The target was an alpha fucosidase A-like C-terminal domain-containing protein from Streptomyces, possibly a single domain of it: MEILPALPAAWPDGSVRGLRARGGVTVDITWAGGEPTRIVVTASRTGELTLHSGLFTGGEKKMKARAGGRYVFTG

The starting binder was a 116-residue nanobody: QVQLVESGGGLVQPRGSLRLSCAASGFTDSIISTSWYRQAPGKEREMVSTILSNGLGTNYSDSVKGRFTISRDNAKNTVYLHMNSLKPEDTAVYYCNAYTLDGNPWGQGTQVTVSS

Structure prediction before any mutation:
């Protein structure tokens, strides 16, 4: 299960909340200086997720999520 | 997956108006932003206008400010480009593009021709 947060090229700073990803996942993204600064993942199902973002060393982070779990990533 | 289909292009007289539509289908709740680009023959594709999915931000290239308006109808999963005061320089293929959590899809394009 993979999530690939993409940044809009037209906005160096901004945020969006309540985005939906595959597998019953809700994502909030905050960015500044053209880079993500905060990603919040809320999972409706237990399972593995792969997050692709410049926020993570190596460009990706693999995690296990639990149903109802909320996970915050800030770099 | 998100799929985008443009419509509304055509032949129009100078100073005329046209409304383009970008209909999104598939997993549209993953869309972060939707943009219009255009490419005239022999030129690079250029950004025209962009709208955030939350409706809180719009942006326009200098060449279209004051003439074009971008808008979004969330109930129809459709983004519009309202084009007014059209000029021959606006002749191009107009493309819809989305940034999503899962990709950066493009539509197939719709031709706008502003006659001499």
């Amino acid at each position: 299960m993979e999530i690939l947060p993409a940044l809009p090229a037209a906005w160096p700073d901004g945020s969006v909340r309540g985005l939906r990803a595959r597998g019953g996942v809700t994502v909030d993204i905050t960015w500044a200086g053209g880079e993500p600064t905060r990603i919040v993942v809320t999972a409706s199902r237990t399972g593995e997720l792969t997050l692709h973002s410049g926020l993570f060393t190596g460009g990706e982070k693999k995690m296990k999520a639990r149903a109802g779990g909320r996970y915050v990533f800030t770099g | 997956q998100v799929q985008l289909v443009e419509s509304g292009g055509g032949l129009v007289q100078p100073r005329g108006s046209l409304r383009l539509s970008c209909a999104a289908s598939g997993f549209t709740d993953s869309i972060i932003s939707t943009s219009w680009y255009r490419q005239a023959p022999g030129k690079e594709r250029e950004m025209v206008s962009t709208i955030l999915s939350n409706g809180l931000g719009t942006n326009y290239s200098d060449s279209v400010k004051g003439r074009f308006t971008i808008s979004r109808d969330n109930a129809k999963n459709t983004v519009y480009l309202h084009m007014n005061s059209l000029k021959p320089e606006d002749t191009a293929v107009y493309y819809c593009n989305a940034y999503t959590l899962d990709g950066n899809p493009w539509g197939q394009g719709t031709q706008v021709t502003v006659s001499s």

The site combined a largely nonpolar stretch near the target's N-terminus, running to W11, with the strands bearing L19, R20, A21 and V27 and the neighboring loop residue R22. All three of the binder's CDR loops reached it. Numbering is sequential along each chain and follows no antibody scheme. All structures and binding outcomes here were computed, not measured.

Step 1 was D102Y in CDR3, where the aspartate formed a salt bridge with target R22. When it was introduced, the prediction was tighter binding. The tyrosine lay against target A21 and R22 and hydrogen-bonded to the R22 backbone, which apparently outweighed the charge pair. This design became the incumbent, the best so far and the base for further substitution.

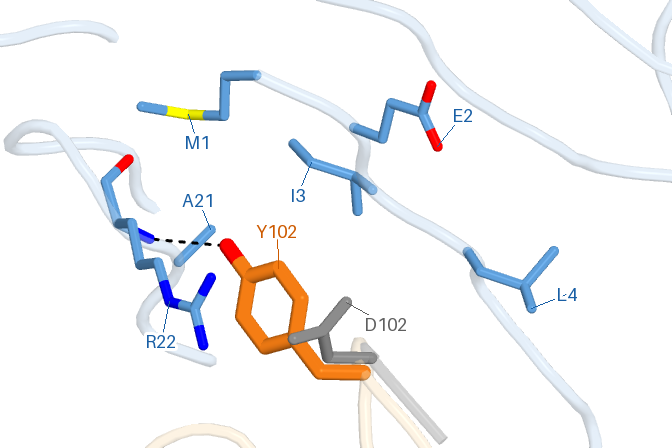
D102Y near target A21 and R22, with the old side chain gray, the new one orange and target residues blue. Throughout, dashed lines are the polar contacts of just the one model drawn; some don't hold up in repeat predictions, and the text doesn't count them.

Step 2, S33I, replaced a CDR1 serine that had no stable contact in the incumbent. The substitution favored predicted binding and was kept. Isoleucine rested on target W11, while binder T50 gained a hydrogen bond to W11, binder I32 reached target V16, and binder N59 met target A10. A nonpolar partner for the indole probably helped seat these neighbors.

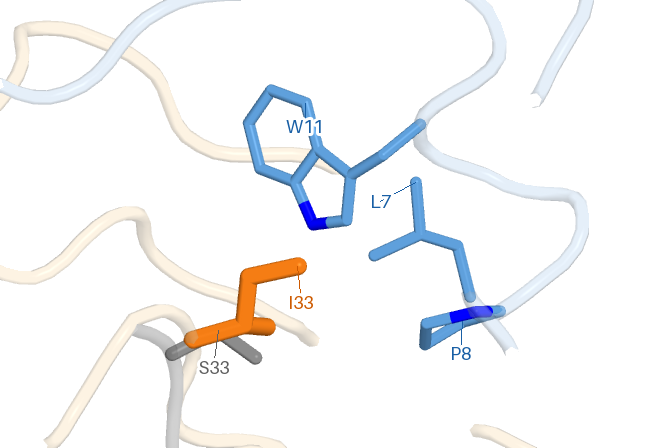
S33I beside target L7, P8 and W11.

Step 3 combined S30N/L56D/L101W. Binder S30 (CDR1) grazed target L19 and R20, binder L56 (CDR2) had no regular partner, and binder L101 (CDR3) touched target L19, A21 and V27, with a backbone hydrogen bond to E2. The set seemed to help modelled binding, and all three were carried forward. The tryptophan kept those packing partners, added target M1, P5 and R20, and hydrogen-bonded to the backbone of E2 and I3. The other two residues only brushed the target. Elsewhere, binder N54 gained hydrogen bonds to target R17, although some packing was lost. The broad indole was a plausible contributor, but its effect was never isolated.

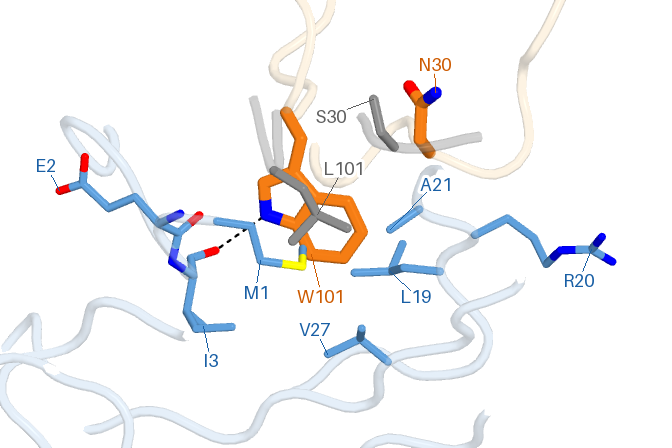
L101W and S30N with target M1 to I3, L19 to A21, and V27.

Step 4 was Y99S in CDR3. The tyrosine lay along target L4 through P8 and hydrogen-bonded to the P5 backbone. With serine in its place, binding was predicted to weaken greatly, and the incumbent stayed. Only a faint contact with target A6 remained at this position, suggesting that serine was too small to cover the nonpolar loop.

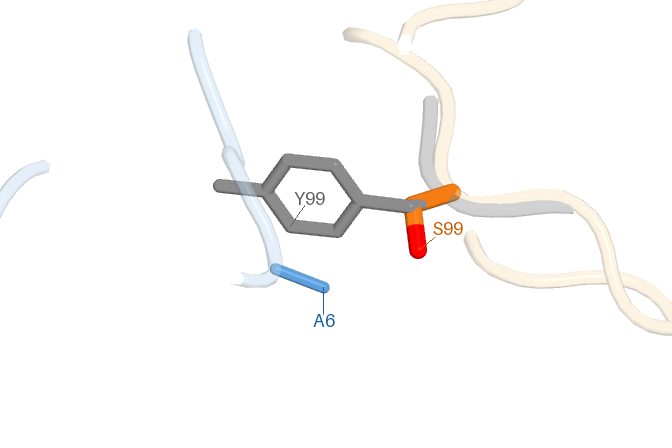
Y99S near target A6, with the old binder laid onto the new pose.

Step 5, I32L, altered a CDR1 residue resting on target V16 and L19. When evaluated, it hurt predicted binding badly and was dropped. Leucine retained only L19, and binder N54 and Y99 each lost a hydrogen bond. Because the two side chains are isomers, the position of the branch probably mattered.

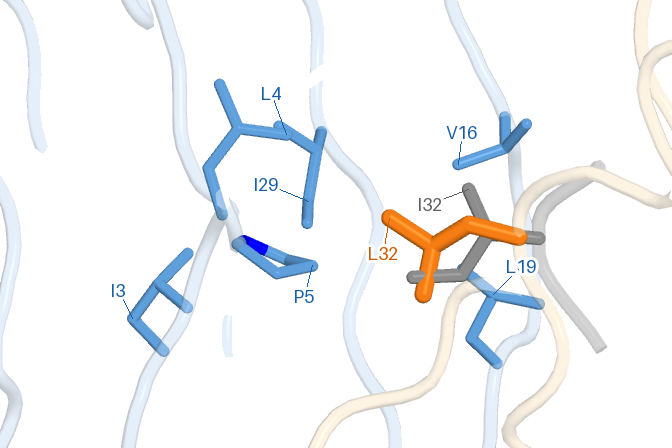
I32L among target P5, V16, L19 and I29.

Step 6 joined N54W/G55N/Y99V. In CDR2, N54 hydrogen-bonded to the backbone of target R17, and binder G55 skimmed target S15 and V16; the tyrosine covered target L4 through P8. Introducing these gave far looser predicted binding, and none was kept. The variant could not be placed reliably, so no contacts explained the result, though losing the tyrosine had already been costly alone.

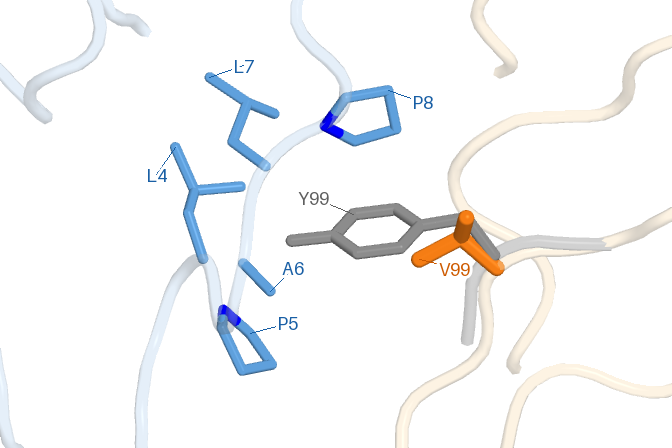
Y99V beside target L4 through P8, laid onto the earlier design's pose.

Step 7 was I31L/Y99T/Y102G. Binder I31 (CDR1) lightly touched target L19, the first tyrosine covered the target's N-terminal loop, and the second held target A21 and R22. Applied to the incumbent, the set strongly disfavored modelled binding and was discarded. No dependable pose emerged. Removing two aromatic rings may have stripped too much from CDR3, but the cost could not be apportioned.

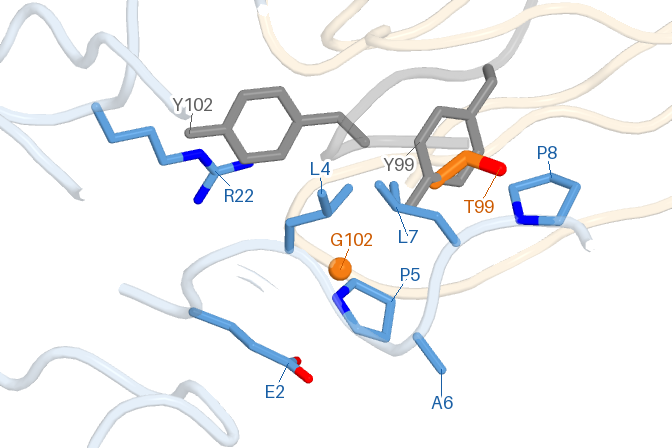
Y99T and Y102G with target E2, L4 through P8, and R22.

Step 8, N59M, replaced a CDR2 asparagine that hydrogen-bonded to the backbone of target A10 and leaned on W11. It appeared to hurt computed binding severely and was rejected. The binder's placement became uncertain, so the cause was unclear; one possibility was that a methionine side chain cannot donate that hydrogen bond.

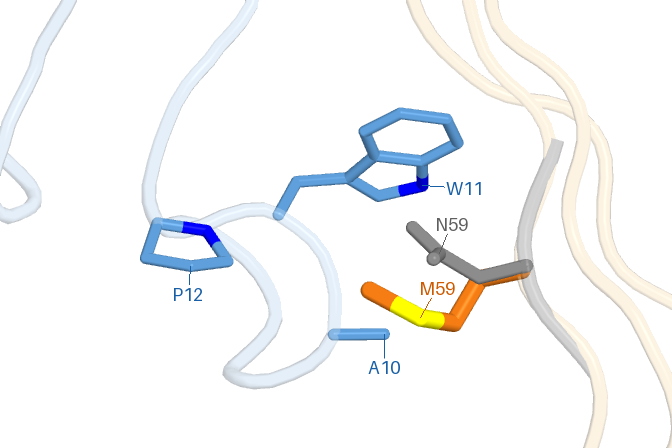
N59M near target A10, W11 and P12, laid onto the earlier design's pose.

Step 9 was S53A, at a CDR2 serine in marginal contact with target L19. With alanine there, binding was expected to stay about the same, and the incumbent stood. Alanine made no lasting contact, so the hydroxyl had probably contributed little.

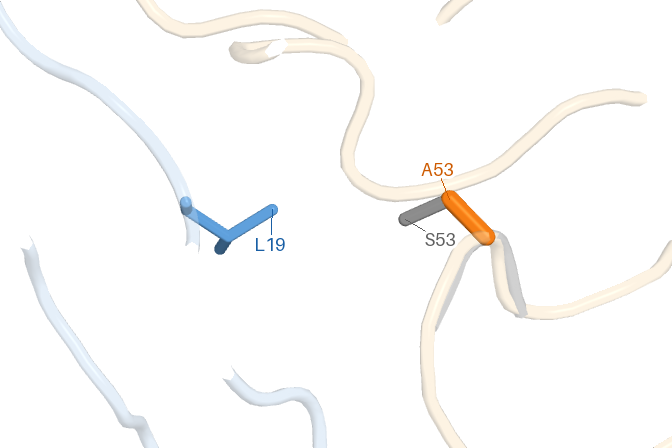
S53A beside target L19.

Step 10, N54R, changed the CDR2 asparagine that hydrogen-bonded to the backbone of target R17. On evaluation it helped predicted binding and entered the incumbent. Arginine preserved the backbone-to-backbone bond and added packing against target L19. No salt bridge appeared, so the benefit may have come from the long aliphatic part of its side chain.

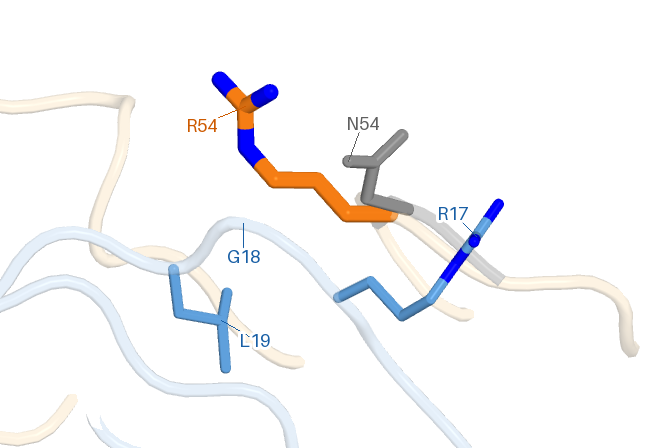
N54R with target R17, G18 and L19.

Step 11 was T28F, at a CDR1 threonine without a consistent target partner. Introducing it left predicted binding steady, and it was not adopted. Phenylalanine found no partner either, and nonpolar bulk presumably offered nothing when out of the target's reach.

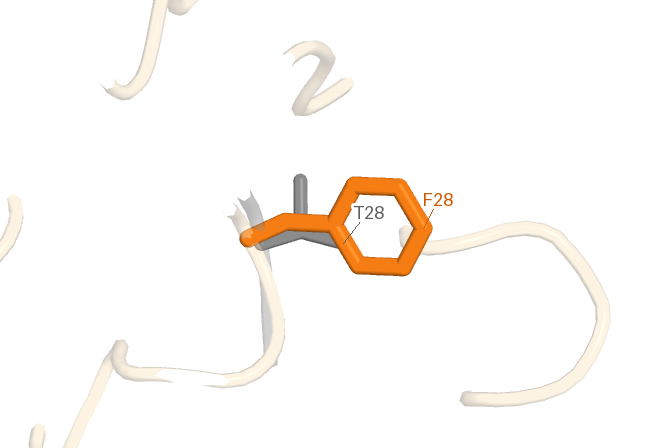
T28F, with no target residue close enough to draw.

Step 12, Y99M, returned to the tyrosine spanning target L4 through P8. Applied to the incumbent, it heavily disfavored predicted binding, so tyrosine remained. Methionine reached target L4, P5 and L7 but missed A6, P8 and the hydrogen bond to P5. Binder Y102 also lost its hydrogen bond. Hydrophobicity alone apparently could not replace a flat ring tipped with a hydroxyl.

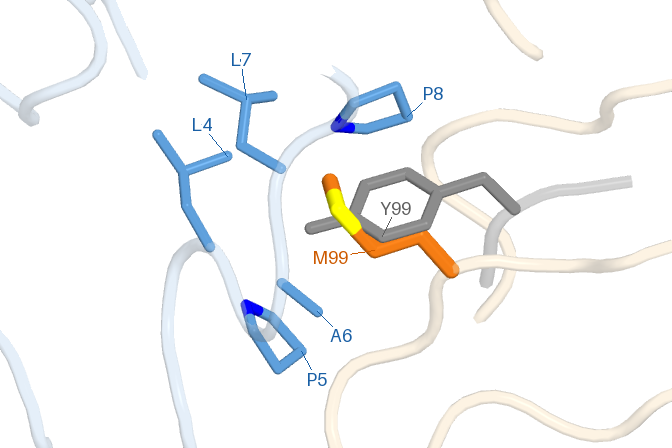
Y99M along target L4 through P8.

Step 13, D56E, lengthened a CDR2 acid that just reached target S15. It seemed neutral for modelled binding, and aspartate was retained. Glutamate made the same glancing contact, as might be expected at the rim of an interface.

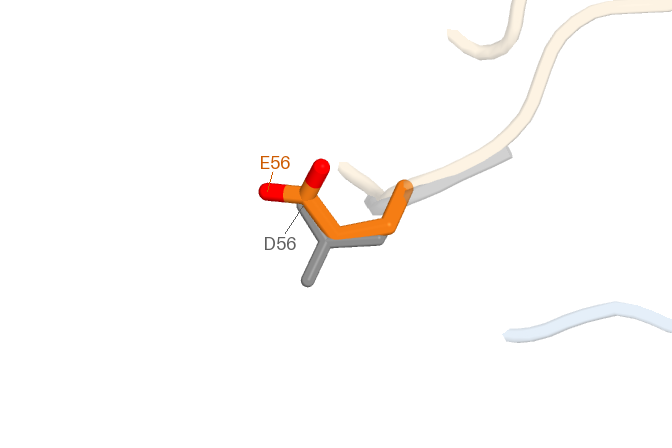
D56E, with no target residue near enough to be shown.

Step 14 was I33T, where isoleucine sat against target P8 and W11. With threonine introduced, binding was predicted to weaken sharply, and the incumbent held. Threonine kept W11 but lost P8, and binder I32 came away from target V16 and L19. As with serine, a smaller polar residue seemed unable to support this nonpolar cluster as well.

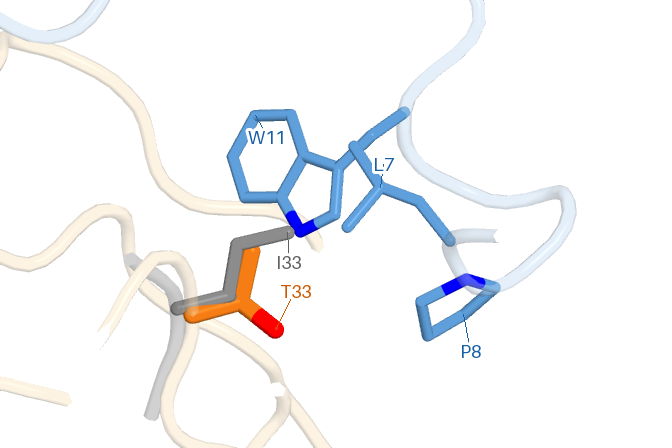
I33T beside target L7, P8 and W11.

Step 15, N59R, revisited the asparagine bonded to the backbone of target A10. When evaluated, it neither helped nor hurt predicted binding and was not taken up. Arginine maintained the hydrogen bond and lay against target W11. Set beside methionine, this suggested that the position needed a well-placed donor more than a particular size.

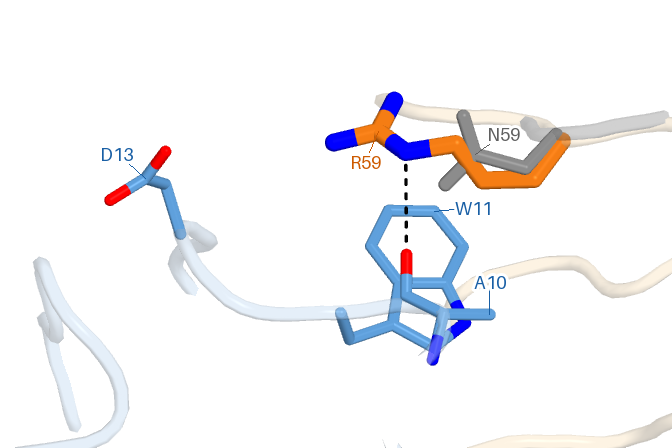
N59R near target A10, W11 and D13.

Step 16, R54E, reversed the charge of the residue that paired with the backbone of target R17 and rested on L19. Its introduction gave much looser computed binding, and arginine stayed. Glutamate lost both interactions and merely skirted target S15, V16 and R17. Since neutral asparagine had also held the backbone bond, a carboxylate may have been poorly accommodated here, despite the nearby target arginine.

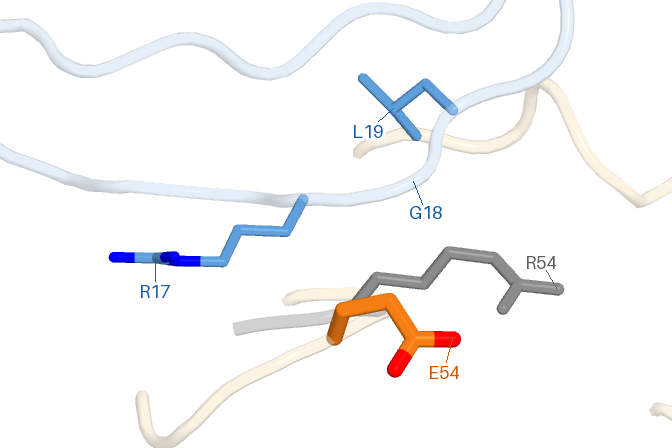
R54E with target R17, G18 and L19.

Step 17 combined I33H/G57K/Y102R. The isoleucine touched target P8 and W11, the CDR2 glycine grazed W11, and the tyrosine packed and hydrogen-bonded at target R22. Applied together, these strongly disfavored predicted binding and were set aside. There was no trustworthy pose to inspect. Polar groups around target W11 and like charges at R22 were both possible causes.

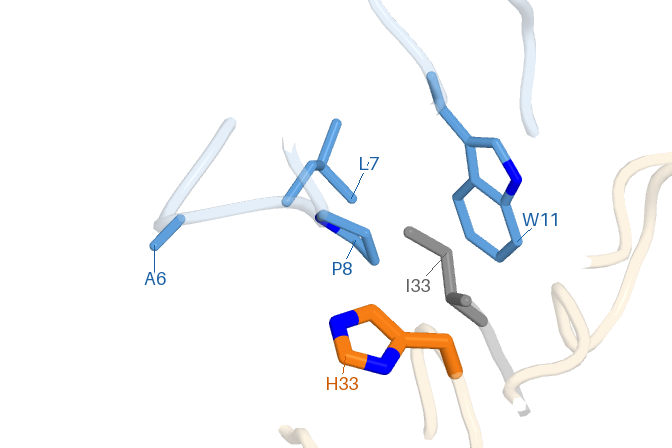
I33H near target A6, L7, P8 and W11.

Step 18 was N30D, at a CDR1 asparagine that brushed target R20. It appeared to hurt modelled binding greatly and was dropped. Aspartate formed a salt bridge with target R22, but binder D29 lost its backbone bond to target R20, binder I32 left target V16, and binder T50 lost its bond to target W11. The charge pair may have drawn the binder into a poorer fit, which new CDR2 contacts did not offset.

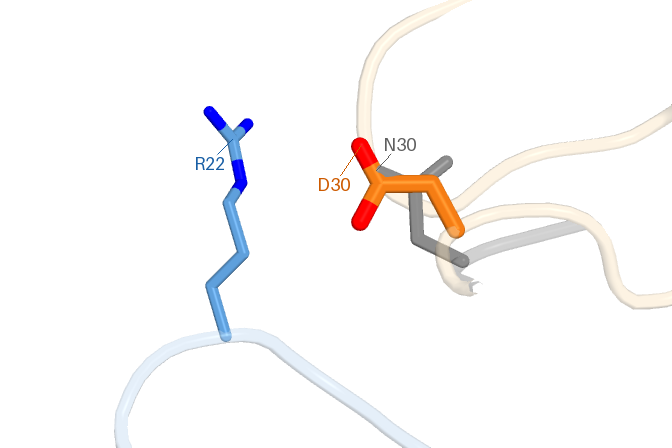
N30D and target R22, with the old binder laid onto the new pose.

Step 19 was I31T/L52Y/N59H. The isoleucine skimmed target L19, the CDR2 leucine nestled among target W11, V16 and W31, and the asparagine bonded to the backbone of target A10. With all three introduced, binding was expected to weaken drastically, and the incumbent remained. No reliable placement was found. Tyrosine might have crowded the leucine's niche, but the three effects were inseparable.

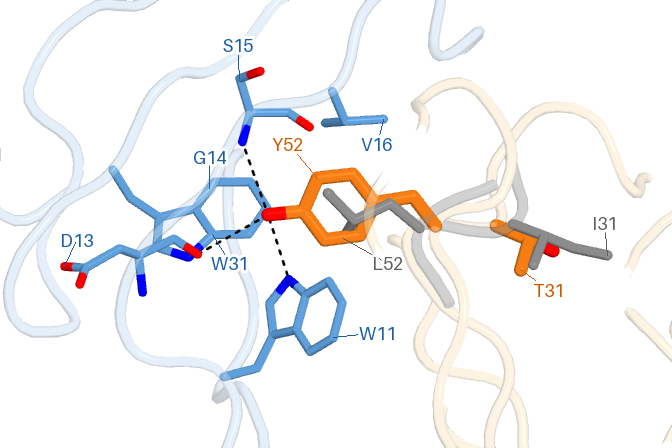
L52Y and I31T with target W11, V16 and W31.

The best design overall came from step 10 and carried S30N/S33I/N54R/L56D/L101W/D102Y. It was predicted to bind far better than the start, with a confidently modelled interface.

Its sequence was: QVQLVESGGGLVQPRGSLRLSCAASGFTDNIIITSWYRQAPGKEREMVSTILSRGDGTNYSDSVKGRFTISRDNAKNTVYLHMNSLKPEDTAVYYCNAYTWYGNPWGQGTQVTVSS

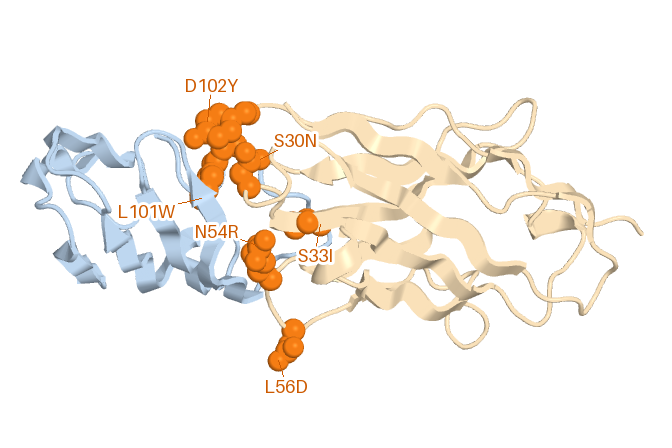
The final complex, with the target pale blue, the binder pale orange and side chains that differ from the start as orange spheres.

For this target, the predictions favored an aromatic CDR3: binder Y99 along target L4 through P8, binder Y102 at target R22, and binder W101, tested only in combination, across the target's N-terminus and strands. They favored isoleucine at binder positions 32 and 33, which together with binder L52 covered the nonpolar patch around target P8, W11, V16 and L19. Hydrogen bonds framed this packing, from binder D29, R54 and N59 to the target backbone and from binder T50 to target W11. Arginine did best at binder position 54, and asparagine or arginine served at 59.

Binder positions 28, 53 and 56 tolerated the single substitutions tried. The predictions argued against replacing Y99, reshaping I32, shrinking I33, putting methionine at 59, or placing an acid at 30 or 54. Close packing and backbone hydrogen bonds appeared to count for more than a salt bridge to target R22.